Q: What are the starting sequences?

A: The target, a JAB domain-containing protein from Wolbachia (possibly just one domain of it), is: MDSQVKADRYVRVNIGFSAKEAVQIIYLDKQNRLIRDEVYFGTIDEVHLSERKVVKKALSMEAASIILSHNHPGGSLEPSEDDKVMTRELVSACQGVGIELEDHIIMTDKGYCSFKEQRAVIN

The starting binder, a nanobody numbered sequentially rather than by an antibody scheme, is: QVQLVETGGGLVQPGGSLRLSCTASGFTLSKFLATWYRQAPGKQRELVAVIFGKRNKQNYTDSVRGRFTISRDNTKNMVYLQMNSLKPEDTAVYYCNVIGAFSWGQGTQVTVSS

A model of the two together, with the target as the first chain:
């Protein structure tokens, strides 16, 4: 292989410019240790990320809290109305079983928006 | 153009230490939640450390807590993973990323072997 082919192997990462929307869930235990994360490709609606499914998974791992993240390719850092509604529903479902939704994070190529830092829906 | 480049991997004996570096270019890393993942042969890539930007909070998996430290240097636009007391189980390709990004670089290989 020549040097040009070797240079092409060092692929650049495009933060916030992913071709696919994705939802990421990070699970934490009572000592705030990372249990694991899961990534679902698609919008929140497309991945059928129901509150029941999230709560069931979190309980099966003995998670005490979760962090939800999703990206807005080419979009705004500002939470959509659908994001706010889904976040409220998830907060309520998690509280019902003793799990905390610690934060919901929206990502773009400009940075992140934290529901907790903005005190939107999550305190 | 936007890049995250991992360096600092290598071969080390059990009990040894390595410091991984992640250099960001084309964007300001401190505006993001930086992460380290690893992927051992035949296993799924797993999140091992997160550092929160403005809150300076870190989370680790149980398997690395107390041994690994994620940190950042905002003046150099870099994030680090200090790995101490390395074990053969830590052998993996290590990847730097930010929360919500799902494109991956080549990573840096860490091999812990007698």
């Amino acid at each position: 292989m020549d040097s040009q082919v070797k240079a092409d192997r060092y692929v650049r990462v495009n933060i916030g410019f992913s071709a696919k929307e994705a939802v990421q869930i990070i699970y934490l235990d009572k000592q705030n240790r990372l249990i694991r994360d899961e990534v679902y490709f698609g919008t929140i609606d497309e991945v059928h990320l129901s509150e029941r499914k999230v709560v069931k998974k979190a309980l099966s791992m003995e998670a005490a809290s979760i962090i939800l993240s999703h990206n807005h390719p080419g979009g705004s850092l500002e939470p959509s109305e659908d994001d706010k509604v889904m976040t409220r529903e998830l907060v309520s479902a998690c509280q019902g079983v003793g799990i905390e939704l610690e934060d919901h994070i929206i990502m773009t190529d400009k940075g992140y928006c934290s529901f907790k830092e903005q005190r939107a829906v999550i305190n | 153009q936007v890049q995250l480049v991992e360096t600092g991997g290598g071969l080390v004996q059990p009990g040894g230490s390595l410091r991984l570096s992640c250099t960001a270019s084309g964007f300001t890393l401190s505006k993001f939640l930086a992460t380290w993942y690893r992927q051992a042969p035949g296993k799924q890539r797993e999140l091992v450390a997160v550092i929160f930007g403005k809150r300076n909070k870190q989370n680790y998996t149980d398997s690395v807590r107390g041994r690994f430290t994620i940190s950042r240097d905002n003046t150099k636009n870099m994030v680090y993973l200090q790995m101490n007391s390395l074990k053969p189980e830590d052998t993996a390709v290590y990847y730097c990323n930010v929360i919500g990004a799902f494109s991956w670089g080549q990573g840096t290989q860490v091999t812990v072997s007698s």

Q: Where does it sit?

A: Across the target's strands and neighbouring helices and loops. Its CDR1 and CDR3 loops lie against target I15, CDR2 reaches target I67 and E102, and the framework meets target R33, L34 and D37. All structures and binding outcomes here are computed, with no experiment behind them. Each trial is compared with the parent, the best design so far.

Q: What comes of the first trial, F to A at position 32 and I to M at position 99?

A: Computed binding goes up, and this becomes the parent. In CDR1, F32 lay against target I15, M107 and G111; A32 meets M107 and Y112. In CDR3, M99 only grazes the target, as I99 did. Removing the ring may let the binder settle differently: it moves, and its K54 gains a backbone hydrogen bond to target E117. Neither substitution is tested alone.

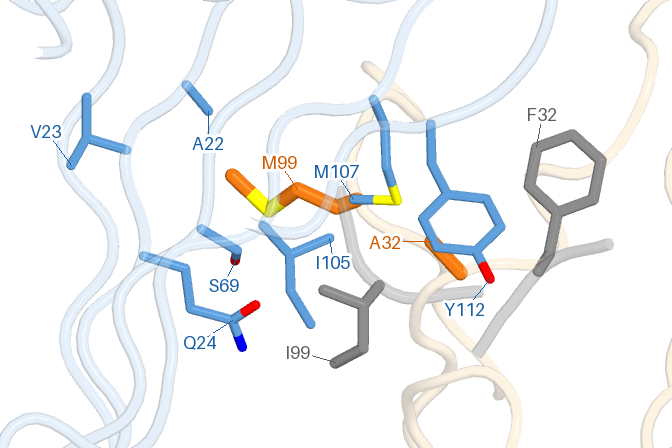
F to A at position 32 and I to M at position 99, near target M107 and Y112, with old side chains gray, new ones orange and target residues blue. Each close-up shows one of several predicted models, with close polar atoms joined by dashes; the text follows the consensus of the predictions, so the two can differ.

Q: What about G to Y at position 26 with F to Y at position 52?

A: Computed binding holds level. Position 26 in CDR1 stays off the target. In CDR2, Y52 keeps the old ring's contacts with target I67 and I105 but loses E102, so the added hydroxyl brings no evident benefit.

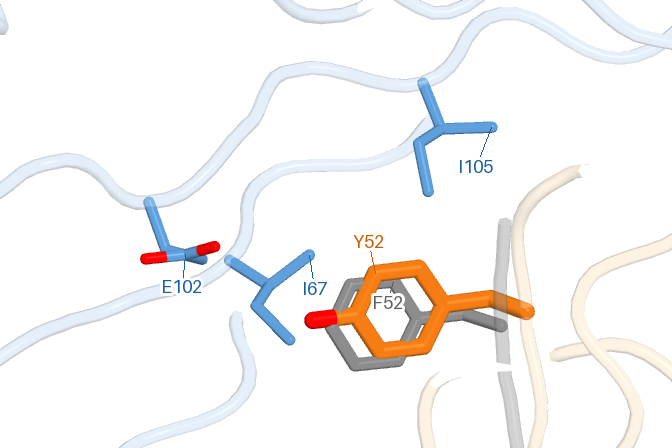
F to Y at position 52, beside target I67, E102 and I105.

Q: And F to P at position 27 with G to L at position 53?

A: The pair is predicted to destabilize the complex severely. P27 reaches target D109, where F27 had no lasting contact, while L53 loses glycine's faint touch on target Y112 and E117. The binder moves and its K54 hydrogen bond disappears. Adding proline and removing glycine both restrict a backbone, which may distort these loops.

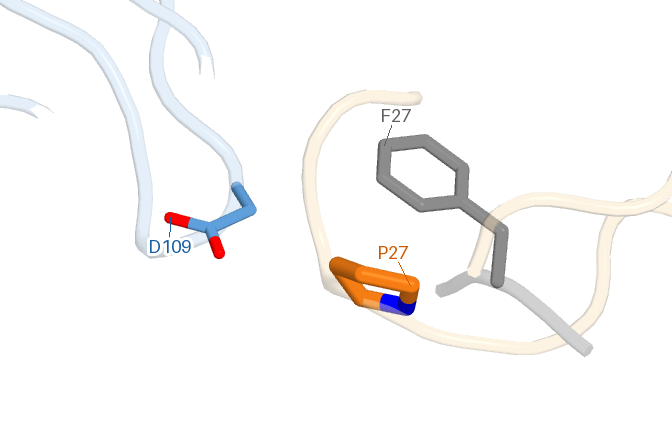
F to P at position 27, near target D109, with the old binder overlaid on the new pose.

Q: How does CDR3 take M to L at position 99 and G to H at position 100?

A: Predicted stability is essentially unchanged. L99 lies against target A22, Q24, H70 and M107, more snugly than methionine did, while H100 merely brushes M107. Extra contact alone need not improve a design.

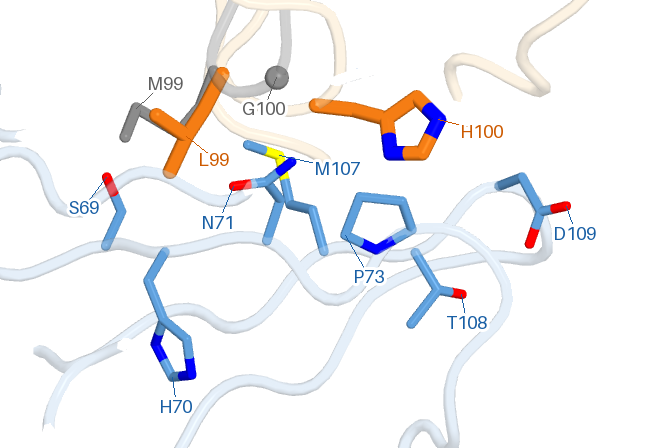
M to L at position 99 and G to H at position 100, near target H70, N71 and M107.

Q: Suppose it is M to I at position 99 with F to V at position 102?

A: Again, computed binding stays put. I99 fills in against target A22, Q24 and M107, and V102 skims the target around K20, as F102 did. This parent seems to depend little on that ring.

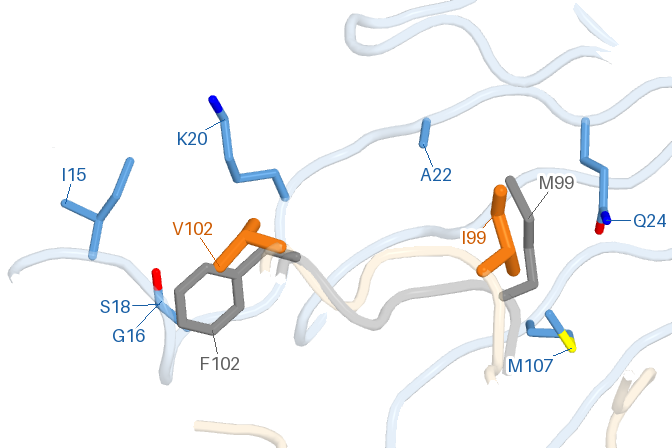
M to I at position 99 and F to V at position 102, near target K20, A22, Q24 and M107.

Q: What follows from A to L at position 32 and V to L at position 50?

A: Computed binding goes down. L32 adds target G111 to alanine's M107 and Y112, and L50 in CDR2 adds target I26 to L34. The binder is displaced, so the larger side chains may be crowding surfaces that already fit.

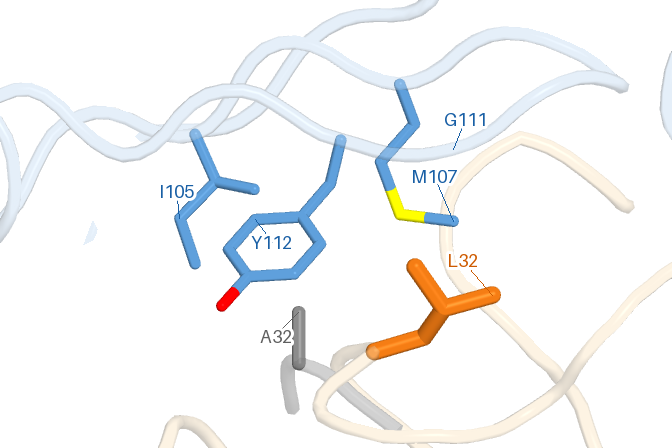
A to L at position 32, against target M107, G111 and Y112.

Q: And F to Q at position 52 with F to L at position 102?

A: The complex is predicted to be about as stable as before. Q52 gives up target I67, keeps I105 and hydrogen-bonds to E102, perhaps trading nonpolar contact for polar. L102 rests more firmly on target K20 and reaches F41.

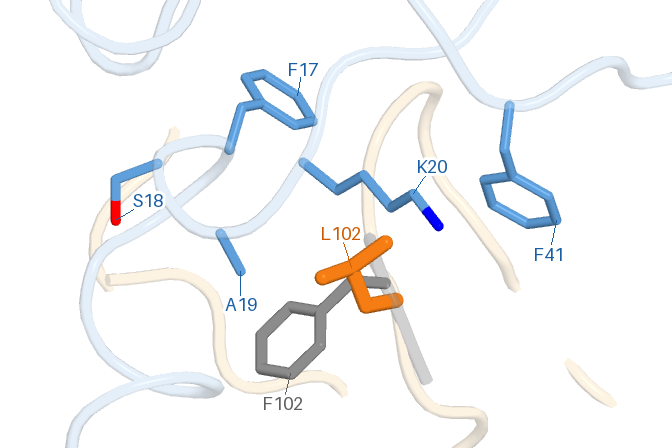
F to L at position 102, near target K20 and F41.

Q: What happens with L to I at position 33 and M to I at position 99?

A: Computed binding goes down sharply. Position 33 in CDR1 moves from target I26 to I105, and I99 now meets both. The binder slips, losing the contact of F52 with target I105 and the K54 hydrogen bond. Since I99 was tolerated earlier, suspicion falls on I33, which branches closer to the backbone than leucine, or on the combination.

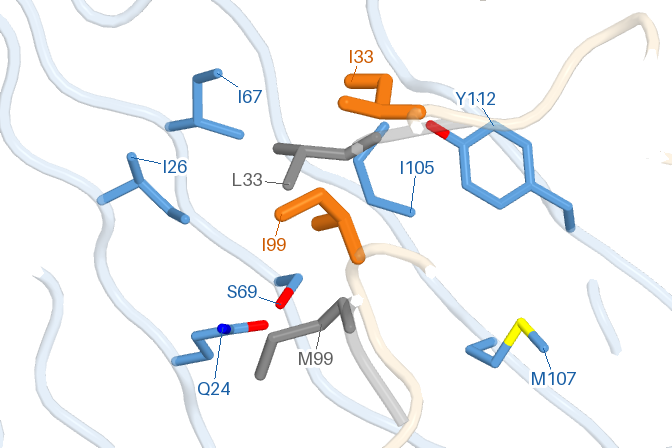
L to I at position 33 and M to I at position 99, near target I26 and I105.

Q: How about G to D at position 100 and F to W at position 102?

A: Together they are predicted to destabilize the complex. Yet D100 goes beyond glycine's light touch to hydrogen-bond with target N71 and the D109 backbone, and W102 spreads over target A22, Q24, V39 and F41. The contacts don't explain the loss, though stripping water from an aspartate beside another acid could be costly.

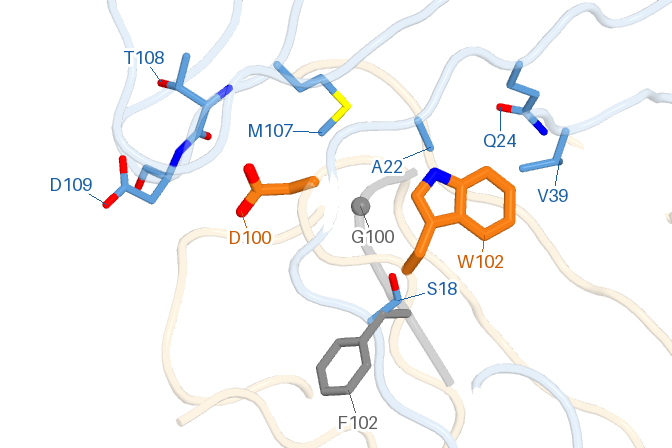
G to D at position 100 and F to W at position 102, near target A22, V39, M107 and D109.

Q: What do F to R at position 52 and A to W at position 101 do?

A: They are predicted to stabilize the complex, giving a new parent. R52 loses target I105, but keeps I67 and forms a salt bridge with E102. Arginine plausibly suits this spot because its long stem can lie on a nonpolar residue while its tip reaches an acid. In CDR3, W101 meets target G16 and F17, where alanine had no lasting contact. Either substitution could carry the gain.

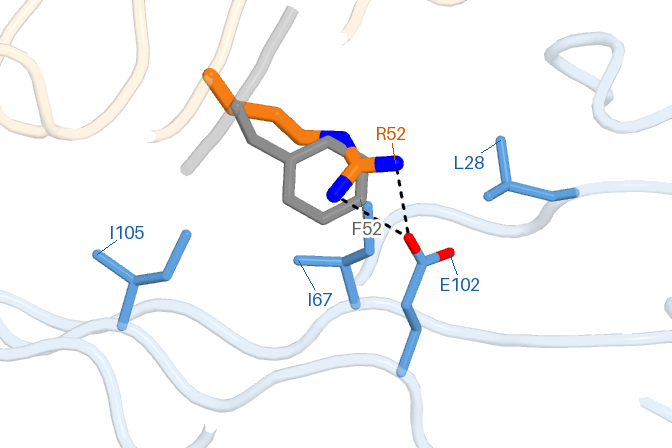
F to R at position 52, beside target I67 and E102.

Q: Next, F to M at position 27 and F to G at position 102?

A: Computed binding hardly moves. M27 just grazes target T108 and D109. In this parent F102 covers target A22, Q24, V39 and F41, which G102 abandons. New contacts from binder L33 to target I26 and binder M99 to target H70 may compensate.

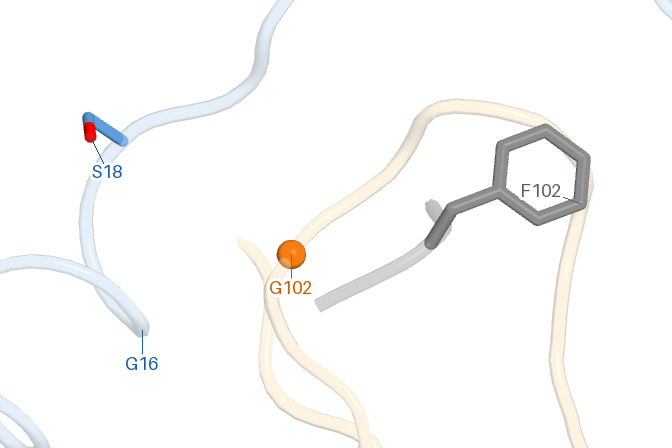
F to G at position 102, near target G16 and S18, with the old binder overlaid on the new pose.

Q: And A to P at position 32 with R to A at position 52?

A: A large destabilization is predicted. P32 retains target M107 and Y112 and adds I105, but A52 reaches neither I67 nor E102. Losing the salt bridge and nonpolar contact together is a likely cause, though proline may also strain CDR1.

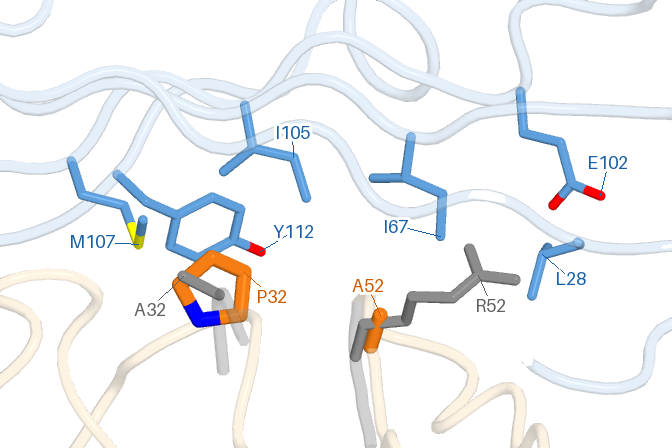
A to P at position 32 and R to A at position 52, near target I67, E102, M107 and Y112.

Q: What of L to S at position 29 and R to K at position 55?

A: They leave computed binding much as it was. Neither position, in CDR1 and CDR2 respectively, holds onto the target before or after, which probably explains the tolerance.

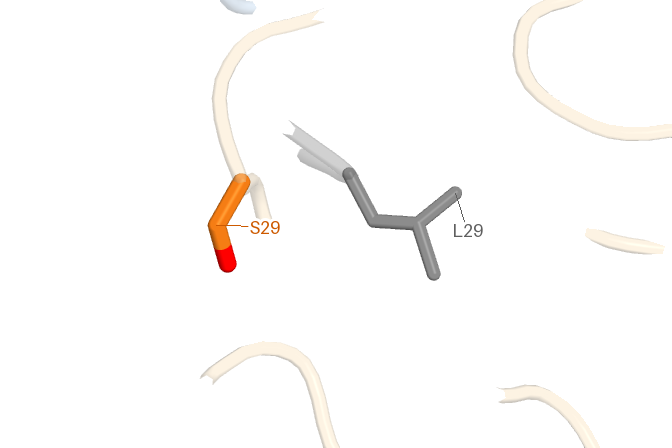
L to S at position 29, with the old binder overlaid on the new pose and no target residue near enough to draw.

Q: What results from G to V at position 100 and F to G at position 102?

A: Computed binding goes up, and both substitutions pass into the parent. V100 only brushes target A19 and M107, and G102 vacates the patch that F102 covered. Binder W101 takes over that surface, including target A22 and Q24, and forms a backbone-to-backbone hydrogen bond with target K20. G102 gave no gain alongside M27, so valine may help arrange the loop while glycine makes room.

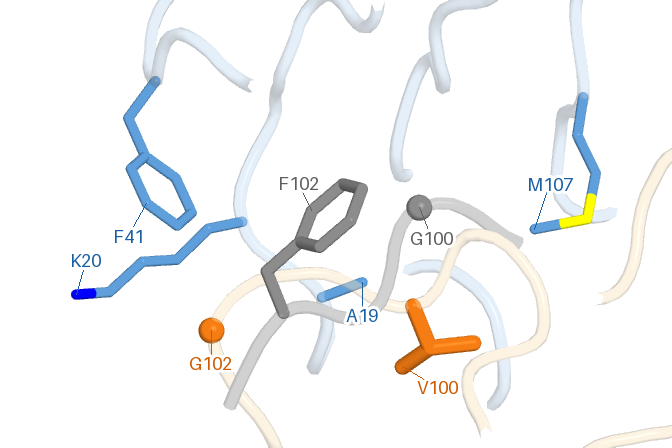
G to V at position 100 and F to G at position 102, near target A19, K20, F41 and M107, with the old binder overlaid on the new pose.

Q: How do T to R at position 28 and R to E at position 52 fare?

A: Computed binding goes down steeply. The binder adopts a different pose, with E52 skimming target R12 to N14 and the formerly unengaged position 28 of CDR1 making a backbone hydrogen bond to target D8. Glutamate would probably be repelled by target E102, arginine's former partner.

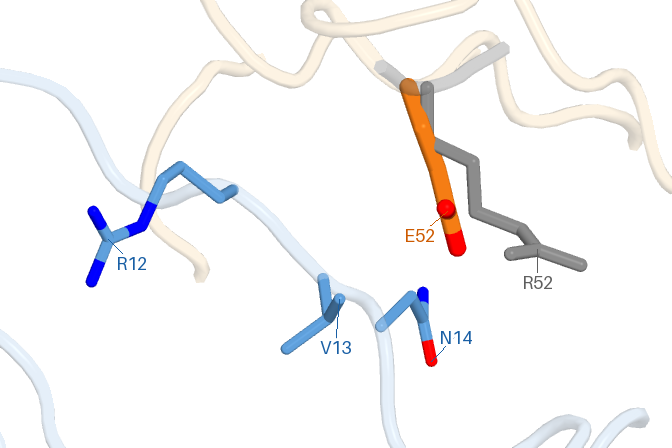
R to E at position 52, near target R12, V13 and N14, with the old binder overlaid on the new pose.

Q: And F to D at position 27 with M to L at position 99?

A: This is predicted to destabilize the complex. In this parent, F27 leans on target M107, and M99 lies along target S69, H70, I105 and M107. D27 lets go, and L99 keeps only M107. Leucine was tolerated in an earlier parent, so either the fit has become more demanding or aspartate is responsible.

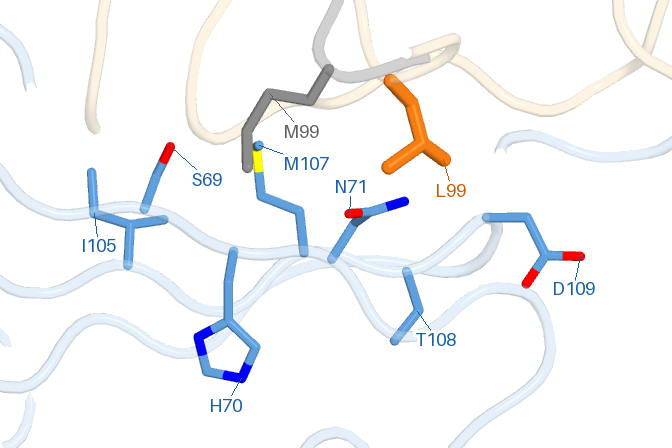
M to L at position 99, near target S69, H70, I105 and M107.

Q: What about V to P at position 98 and G to K at position 102?

A: Computed binding goes down. P98 loses valine's slight contact with target M107. K102 hydrogen-bonds to target S18, but binder W101 comes away from target Q24 and V39. Either substitution might reshape CDR3 and unseat the tryptophan.

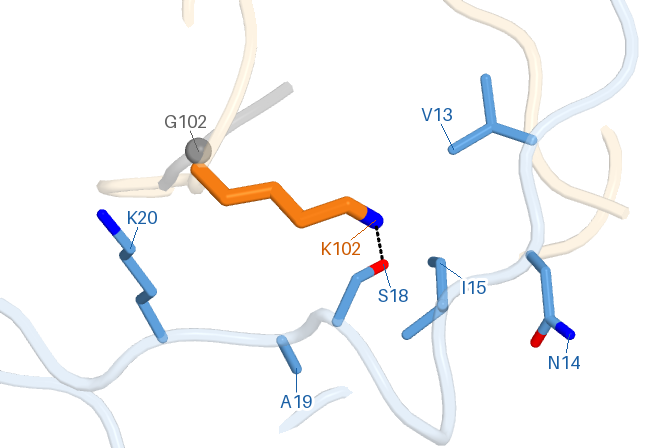
G to K at position 102, near target S18, A19 and K20, with the old binder overlaid on the new pose.

Q: And F to G at position 27 with M to E at position 99?

A: The complex is predicted to be far less stable. Both positions lose their hold on the target, including M107, and binder W101 loses its hydrogen bond to target K20. A charged glutamate probably suits methionine's partly nonpolar site poorly, and glycine may loosen CDR1.

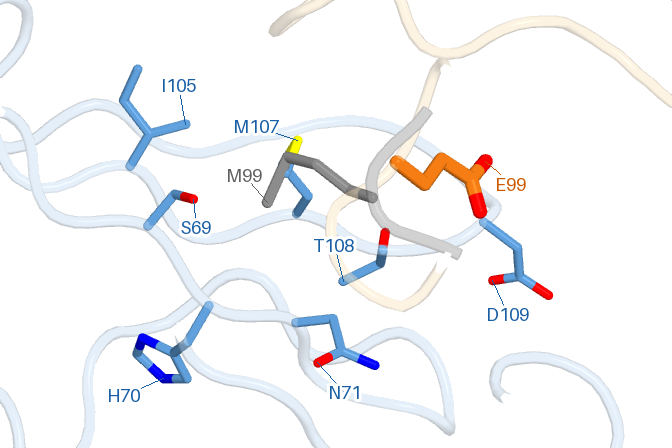
M to E at position 99, near target S69, H70, I105 and M107.

Q: Which design is best overall?

A: The one carrying A32, R52, M99, V100, W101 and G102, whose computed binding is far above the start's, with a confidently predicted interface: QVQLVETGGGLVQPGGSLRLSCTASGFTLSKALATWYRQAPGKQRELVAVIRGKRNKQNYTDSVRGRFTISRDNTKNMVYLQMNSLKPEDTAVYYCNVMVWGSWGQGTQVTVSS

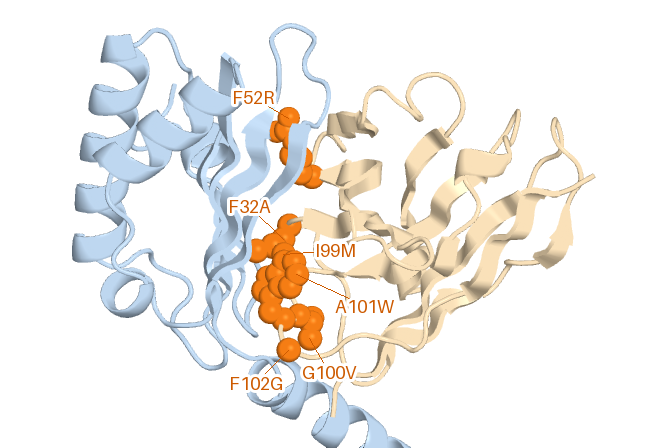
The whole final complex, with the target pale blue, the binder pale orange and side chains that differ from the start as orange spheres.

Q: So what does this target want from a binder?

A: The predictions favor nonpolar cover around target I26, I105, M107 and Y112, supplied by a hydrophobic residue at binder position 27, a small one at 32, leucine at 33 and methionine at 99. They favor arginine at 52, spanning target I67 and E102, and tryptophan at 101 over target A22, Q24, V39 and F41, flanked by V100 and G102.

Other contacts persist from the start but are never varied: binder Y37 hydrogen-bonds to target Q24 and D37, binder L47 and Y60 hold target L34, and binder K57 and D62 form salt bridges with target E102 and R33, respectively.

The predictions argue against acids at binder positions 27, 52, 99 and 100, prolines at 27, 32 and 98, isoleucine at 33, alanine at 52 and added bulk at 32 and 50. Because the substitutions come in pairs, each of these warnings remains an inference.